The target was a BadM/Rrf2 family transcriptional regulator from Bosea. Its binding site was a largely helical surface with a run of hydrophobic side chains flanked by polar and charged ones, and the binder was a 64-residue, three-helix minibinder. All structures and binding outcomes described here were computed, not measured.

Target sequence: MRLTQFSEYALRLLIFAAAHPDRLVTVEEAATAYDISRTHLMKVANLLVRQDFLRGVRGRSGGLALARPAGEISLGALIRATEPAFAVMECFGEAQGRSLMSLERWRAIQSEAMAAYLAELDRHSLCDLAADPERFGIGQPAA

Starting binder sequence: SDDDEDERELEDLERQIIDVARRLGGDERVIRRIREIFERAEDFGEDIIRSLRRVLRFLRLFAQ

The predicted pose of the binder on its target:
């Protein structure tokens, strides 16, 4: 199962914010830390704010922080928000009472596999990923 | 602009996926969940649109 670049950037931005719990972070500094497009990461940040994974603070000293503690941010909820294709497939896996002699069995198997993947992610939180920020390349920058 | 084109394509995908859901016997609960997913999709880029097109193509195999 391959995540989109959007989902990977969302995870990285959330891990970055979780690694700095005592201050706000900016899209600019996260983009620099990960060497990725500020414009692309801004789109990711906007979604994460709209979906209540991050909160924005306006002003000169503004920035981004986690909207909730890292242990309360479900990876399953995050991936559903950043991978709508997975969420749509999950919807079709739930709604079946059906013909025995169709491709419904194959479709059900694929939808159930997606649901199992998301259910395993539901057992984990951002805290599980953010426990060792140095493994994700967000250790102390020079300066 | 590219953002306007993406929004129009997402609206088209939503309509088509909902149409497939109805043909497959999906009830209003399924339709409502699909709409909620697409309400959030405005913020996505081209990779998500491509993924949703693949989902639509796959689902159409069952709604012929």
């Amino acid at each position: 199962m391959r995540l989109t670049q959007f989902s990977e950037y969302a995870l990285r931005l959330l891990i970055f914010a979780a690694a700095h719990p005592d201050r706000l972070v900016t899209v600019e500094e996260a983009a620099t830390a990960y060497d990725i497009s500020r414009t692309h990461l801004m789109k990711v940040a906007n979604l994460l704010v709209r979906q209540d994974f991050l909160r924005g603070v306006r002003g000169r000293s503004g920035g981004l922080a986690l909207a909730r503690p890292a242990g309360e941010i479900s990876l399953g909820a995050l991936i559903r928000a950043t991978e709508p294709a997975f969420a749509v497939m999950e919807c079709f896996g739930e709604a079946q009472g059906r013909s025995l002699m169709s491709l419904e069995r194959w479709r059900a198997i694929q939808s159930e596999a997606m649901a199992a993947y998301l259910a395993e992610l539901d057992r984990h939180s951002l805290c599980d990923l953010a426990a060792d920020p140095e493994r994700f390349g967000i250790g102390q920058p020079a300066a | 602009s590219d953002d306007d084109e993406d929004e129009r394509e997402l609206e088209d995908l939503e309509r088509q996926i909902i149409d497939v859901a109805r043909r497959l016997g999906g009830d209003e609960r399924v339709i409502r969940r699909i709409r909620e997913i697409f309400e959030r999709a405005e913020d996505f880029g081209e990779d998500i649109i491509r993924s949703l097109r693949r989902v639509l193509r796959f689902l159409r195999l069952f709604a012929q």

In the starting model, binder I17, A21, L24, I34 and L59 gathered around target F92, while binder I37, I48, L52 and V55 covered the target stretch from P84 to M89. At one end of the site, the binder loop carrying D43 and F44 met target F6, L47 and R50. At the other, binder F58 and F62 lay against target R107 and its neighbours.

## Round 1: V30M

The sequence containing V30M was predicted to bind the target more tightly than the starting design. On binder helix 2, V30 had only grazed target C91, whereas methionine lay against target C91, F92 and A95. Its longer, flexible side chain probably reached a nonpolar patch that valine was too short to cover. Binder V20 also picked up target F92, although binder D47 and F58 lost touch with target T4 and W106, respectively. This variant became the current lead.

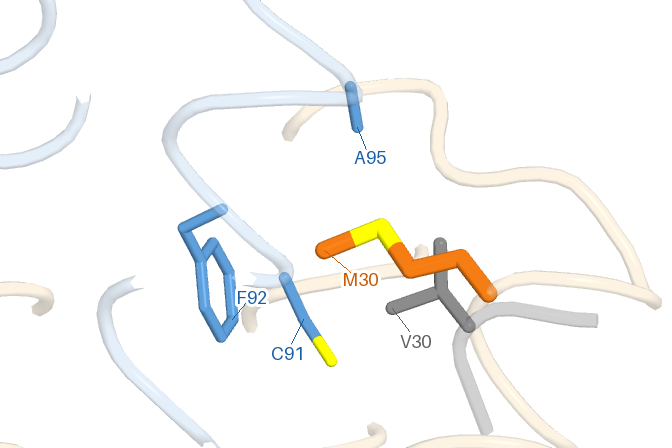
V30M beside target C91, F92 and A95, with the old side chain in gray, the new one in orange and target residues in blue. The close-ups each come from a single predicted structure, whose polar contacts are dashed; the text goes by what most predictions agree on, which may be fewer bonds.

## Round 2: F58Y

In the predictions, F58Y appeared to be neutral. F58, on binder helix 3, rested against target M89, R107 and Q110, and tyrosine kept M89 and Q110 but not R107. The shared aromatic ring seemed to do most of the work, with no net benefit from the hydroxyl. The current lead kept F58.

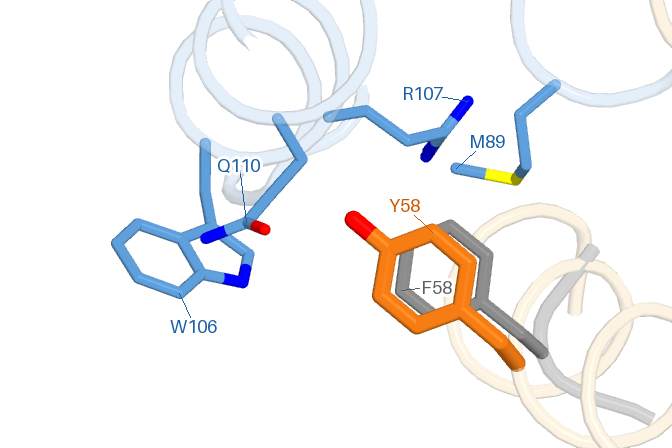
F58Y with target M89, W106, R107 and Q110.

## Round 3: A63V

With A63V, predicted binding remained about level with the current lead. Neither alanine nor valine made a lasting target contact from this position near the end of binder helix 3, so the extra nonpolar bulk presumably had nothing to cover. The substitution was not kept.

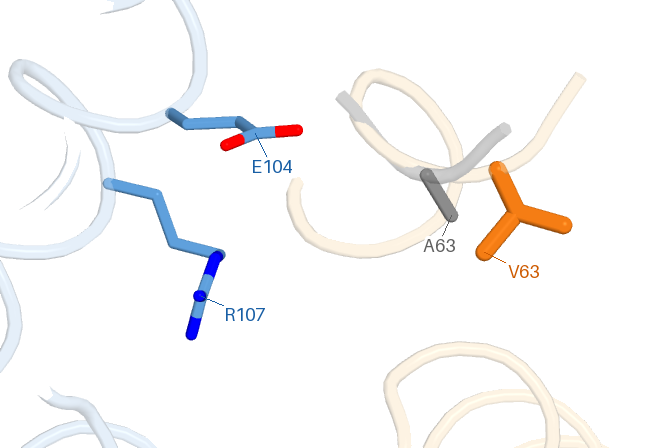
A63V with target E104 and R107.

## Round 4: D43M+F44Q

The D43M+F44Q variant, built from the current lead, was predicted to be the stronger binder. In the loop between binder helices 2 and 3, D43 had formed a salt bridge with target R50, and F44 had nestled against target F6, L47, T82 and P84. Afterwards M43 had no persistent partner and Q44 only brushed F6. Elsewhere, binder L24 reached target L103, and binder R33 formed a salt bridge with target E90.

The local losses did not explain the improvement. The altered loop may have let the rest of the binder settle better, but neither substitution could be credited alone. Both were carried forward.

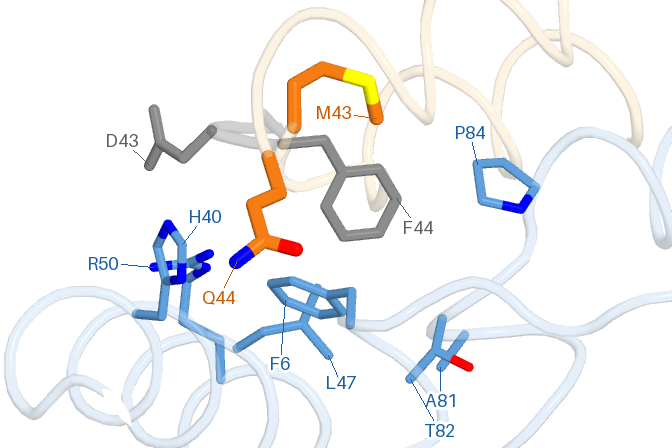
D43M+F44Q with target residues including F6, L47, R50, T82 and P84.

## Round 5: M30H

In a word, the prediction for M30H was worse. Binder M30 had touched target C91, F92, A95 and L100, and histidine retained only C91 and L100. Binder R33 also lost its salt bridges to target E90 and E94 and came close to the like-charged target R80. A rigid, more polar ring probably fitted this patch less well than methionine, and new contacts from binder L59 and F62 to target M101 evidently did not compensate. M30 stayed.

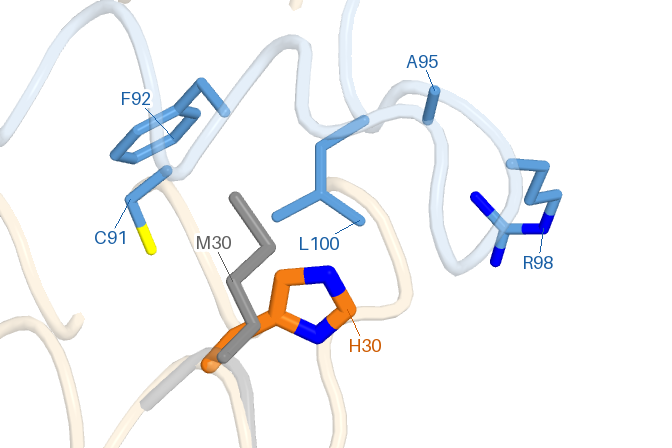
M30H with target C91, F92, A95, R98 and L100.

## Round 6: G26A+L52N

The sequence containing G26A+L52N was predicted to bind far more loosely. G26, in the binder's first loop, had lightly touched target S99 and L100, and L52 on helix 3 had sat against target A85. Neither replacement held a stable contact. The binder shifted, bringing its I34 and F38 onto target V88 while its I17 and V20 left target F92.

Asparagine may have been too polar for the surface leucine covered, and alanine may have strained a loop that relied on glycine's flexibility. The two effects could not be separated, and the pair was dropped.

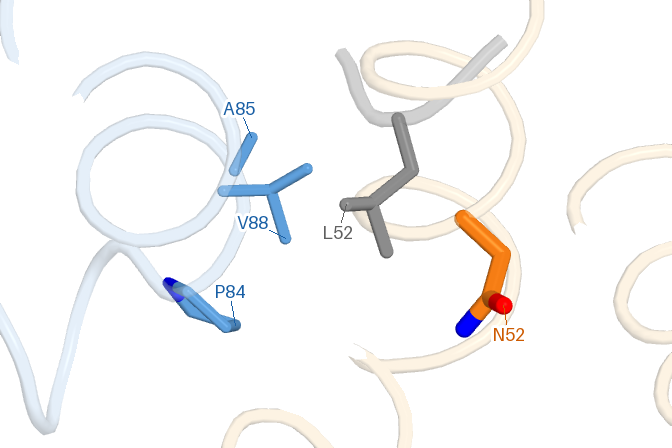
L52N with target P84, A85 and V88.

## Round 7: A21Q+L24Q

As modelled, A21Q+L24Q appeared to compromise binding. Both positions lay on binder helix 1, and Q21 still touched target F92 as alanine had. L24 had contacted target F92, L100, S102 and L103, with a backbone hydrogen bond to target M101. Q24 exchanged all of this for a hydrogen bond to target R107, and the binder moved on the site. Polar amides probably suited the hydrophobic surroundings of F92 poorly, though neither was tested alone. Neither was kept.

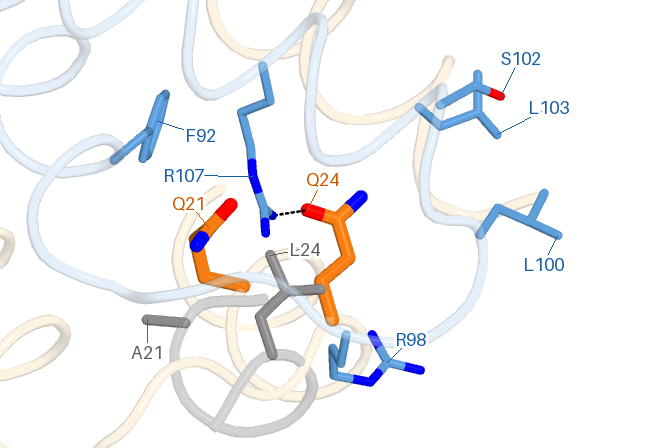
A21Q+L24Q with target residues including F92, L100, S102, L103 and R107.

## Round 8: V55D+F62I

With V55D+F62I, predicted binding deteriorated sharply. On binder helix 3, V55 had covered target A85, V88 and M89, and F62 had leaned on target E104 and R107. The variant could not be placed reliably on the target, so its contacts were unknown. Burying a charged aspartate against nonpolar side chains was a plausible cause, but a contribution from F62I could not be excluded. The current lead was unchanged.

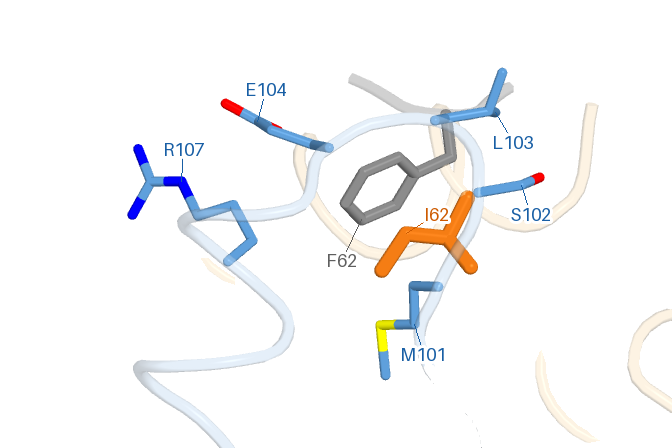
F62I with target M101, S102, L103, E104 and R107.

## Round 9: F62A

Made from the current lead, the F62A variant was computed to be the stronger binder. Where the phenylalanine had rested on target E104 and R107, alanine touched target L103 and R107 and formed a backbone-to-backbone hydrogen bond with E104. Removing the ring probably let the end of binder helix 3 approach the target loop closely enough for the main chains to pair. F62A was carried forward.

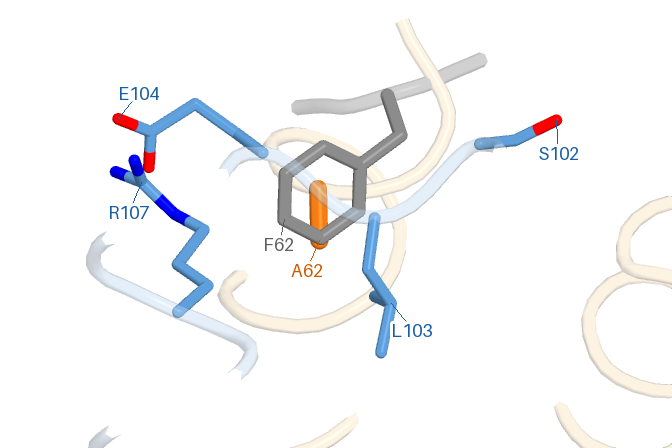
F62A with target S102, L103, E104 and R107.

## Round 10: F58N

The one-word verdict on predicted binding for F58N was worse. The binder's ring had spanned target M89, R107 and Q110, while asparagine scarcely reached R107. Binder V20, M30 and V55 also lost contact with target F92, A95 and V88, respectively. Given that tyrosine had been tolerated, the position seemed to need a broad face to lay against these long target side chains. F58 was retained.

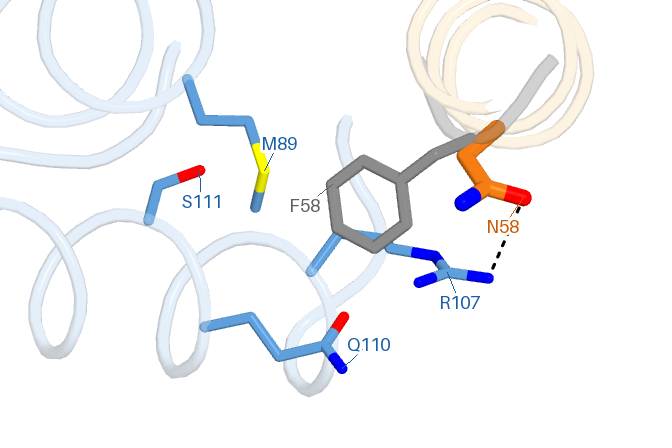
F58N with target M89, R107, Q110 and S111.

## Round 11: R40I+F58Y

The sequence containing R40I+F58Y bound much more loosely in the prediction. R40 on binder helix 2 had lain against target Q51, but isoleucine met target F6 instead, and Y58 touched target I109 in place of M89, R107 and Q110. The binder had shifted, losing the salt bridge from its R33 to target E90 and the hydrogen bond from its A62 to target E104.

Because F58Y alone had been neutral, suspicion fell on R40I or on the combination, although that earlier test used a different lead. Both were discarded.

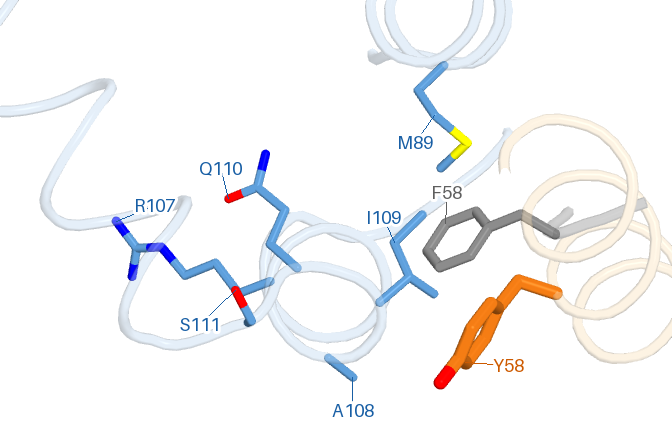
F58Y with target residues including M89, R107, I109 and Q110.

## Round 12: R40N

By computation, R40N appeared to leave binding about the same. Asparagine made only glancing contact with target Q51, against which arginine had rested, and binder E42 gained contact with target L47. Arginine itself therefore seemed dispensable, at least when another polar residue took its place. The current lead kept R40.

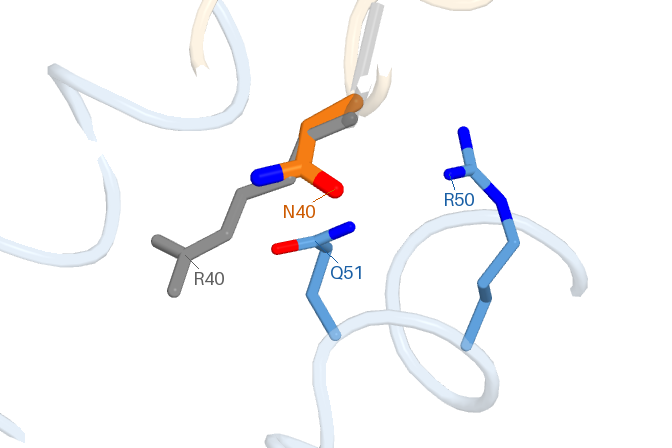
R40N with target R50 and Q51.

## Round 13: I37L

With I37L, predicted binding declined relative to the current lead. I37 on binder helix 2 had fitted against target P84, A87 and V88, and leucine lost P84. Binder R33 also drew near the positive charge of target R80, and the bond from binder A62 to the target E104 backbone disappeared. Since the two side chains are equal in size, the branching of isoleucine close to the backbone probably made the better fit. I37 stayed.

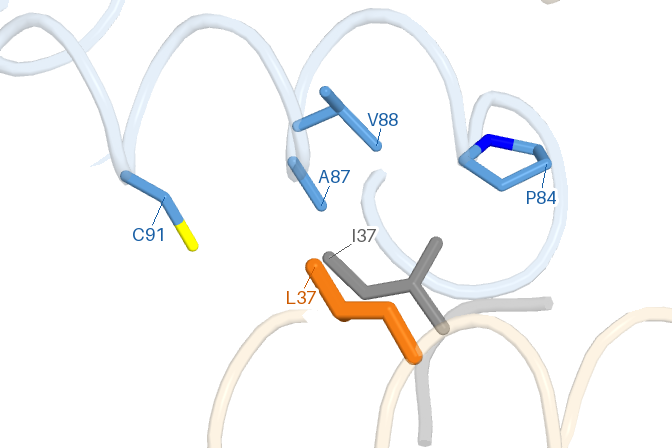
I37L with target P84, A87, V88 and C91.

## Round 14: L24V+I48Q

The L24V+I48Q variant was predicted to be a far stronger binder than the current lead. In that lead, binder L24 rested on target F92. Valine instead lay along the target loop at M101, S102 and L103 and made a main-chain hydrogen bond with S102. On binder helix 3, I48 had touched target P84, whereas glutamine met target F6 and hydrogen-bonded to the backbone of target T82.

The shorter valine may have let the loop draw close, while the amide supplied a bond that an isoleucine side chain cannot make. Their separate shares were unknown. The gain came despite the loss of some contacts, including the salt bridge from binder R33 to target E94, and both substitutions were carried forward.

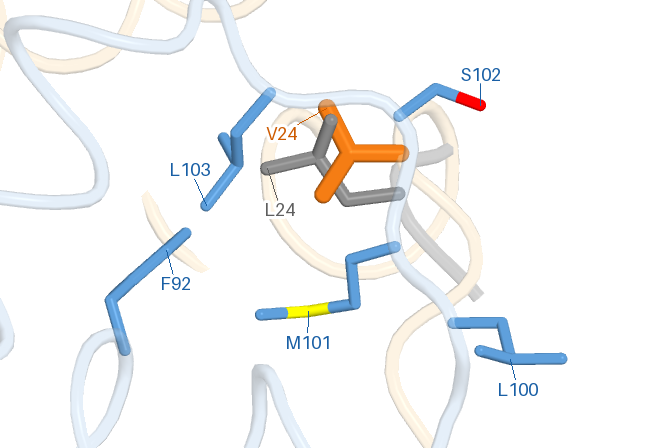
L24V with target F92, L100, M101, S102 and L103.

## Round 15: F38L

Put in a word, F38L was predicted to be worse. On binder helix 2, leucine actually made fuller contact with target V88 than phenylalanine had, so the local change did not account for the result. The losses lay elsewhere, with binder I17, V24 and R29 no longer packing against target V88, S102 and R98, respectively. The ring may have helped position the binder's own helices, and it was kept.

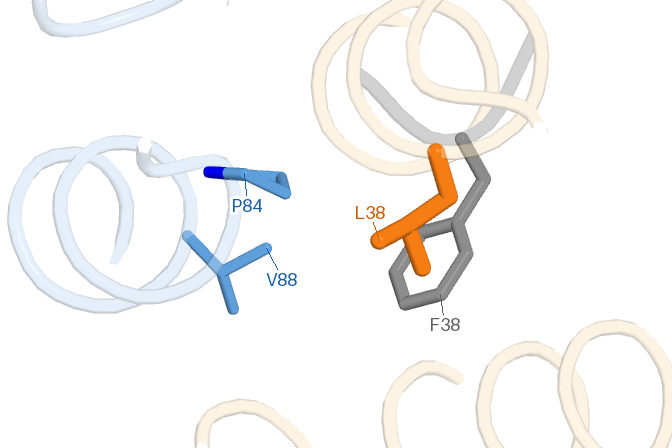
F38L with target P84 and V88.

## Round 16: D27T+I37W

For the D27T+I37W variant, predicted binding strength shrank greatly. D27 in the binder's first loop had made a salt bridge with target R98 and a hydrogen bond to target S99, while binder I37 covered target P84, A87 and V88. No dependable arrangement of the new complex emerged. Threonine removed a charge and tryptophan was probably too bulky for a spot where even leucine had fared worse, so either could have contributed. Neither was adopted.

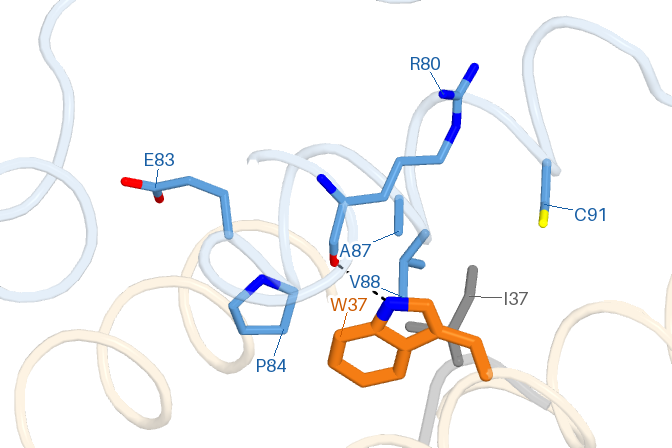
I37W with target residues including P84, A87, V88 and C91.

## Round 17: L59M

The sequence containing L59M was expected to bind far more loosely. From binder helix 3, methionine touched target F92 just as leucine had, which left the size of the drop unexplained locally. However, binder V20 lost F92, and binder V24 lost both its packing and its backbone bond with target S102, although the salt bridge from binder R33 to target E94 returned. The unbranched side chain may have disturbed the fit around F92 and the adjoining loop. L59 was retained.

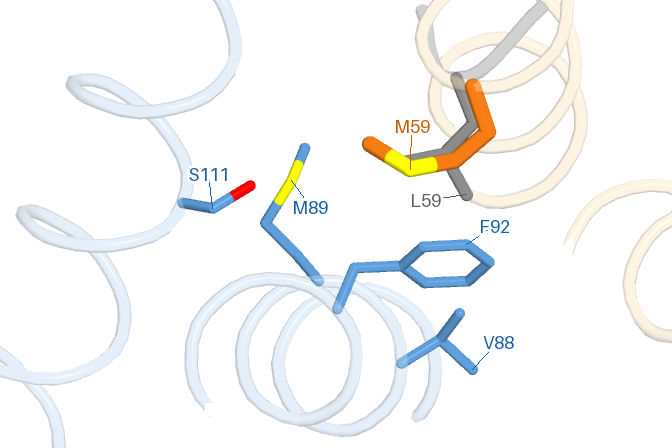
L59M with target V88, M89, F92 and S111.

## The resulting design

The best design was the lead from round 14, carrying L24V+V30M+D43M+F44Q+I48Q+F62A. It was predicted to bind far better than the starting design, and its interface was modelled with confidence.

Final binder sequence: SDDDEDERELEDLERQIIDVARRVGGDERMIRRIREIFERAEMQGEDQIRSLRRVLRFLRLAAQ

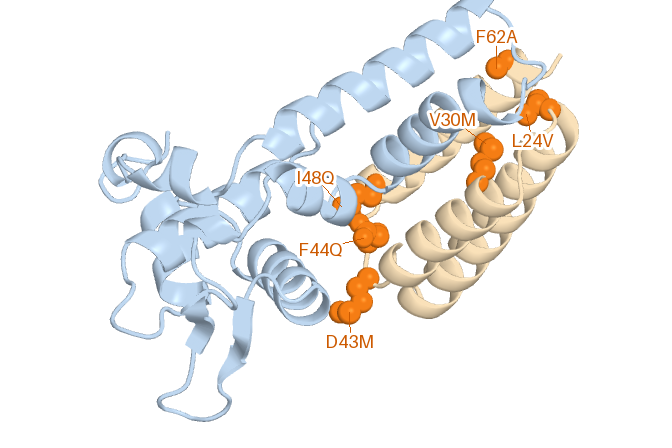
The whole final complex, with the target in pale blue, the binder in pale orange and side chains that differ from the start as orange spheres.

## What this target wants

The predictions favored a closely fitted hydrophobic centre. Binder I17, V20, A21, M30 and L59 surrounded target F92, while binder I37, L52 and V55 covered target P84, A85, A87 and V88. Shape mattered as well as hydrophobicity, with methionine preferred at binder position 30, isoleucine at 37, leucine at 59 and an aromatic ring at 58. Binder F38 was worth keeping despite little direct contact.

At the edges, the predictions favored access to the target backbone. Compact binder V24 and A62 paired their main chains with target S102 and E104, and binder Q44 and Q48 hydrogen-bonded to the backbone of target A81 and T82, although only A62 was tested alone. Acidic binder D27 and E42 complemented target R98 and R50, and binder position 40 accepted either arginine or asparagine.

The changes to avoid, on these predictions, were polar replacements at binder positions 30 and 58 and the seemingly mild swaps I37L, F38L and L59M. Paired substitutions argued, less directly, against polar or charged residues at 21, 24, 52 and 55, tryptophan at 37, isoleucine at 40, and changes to G26 or D27 in the binder's first loop.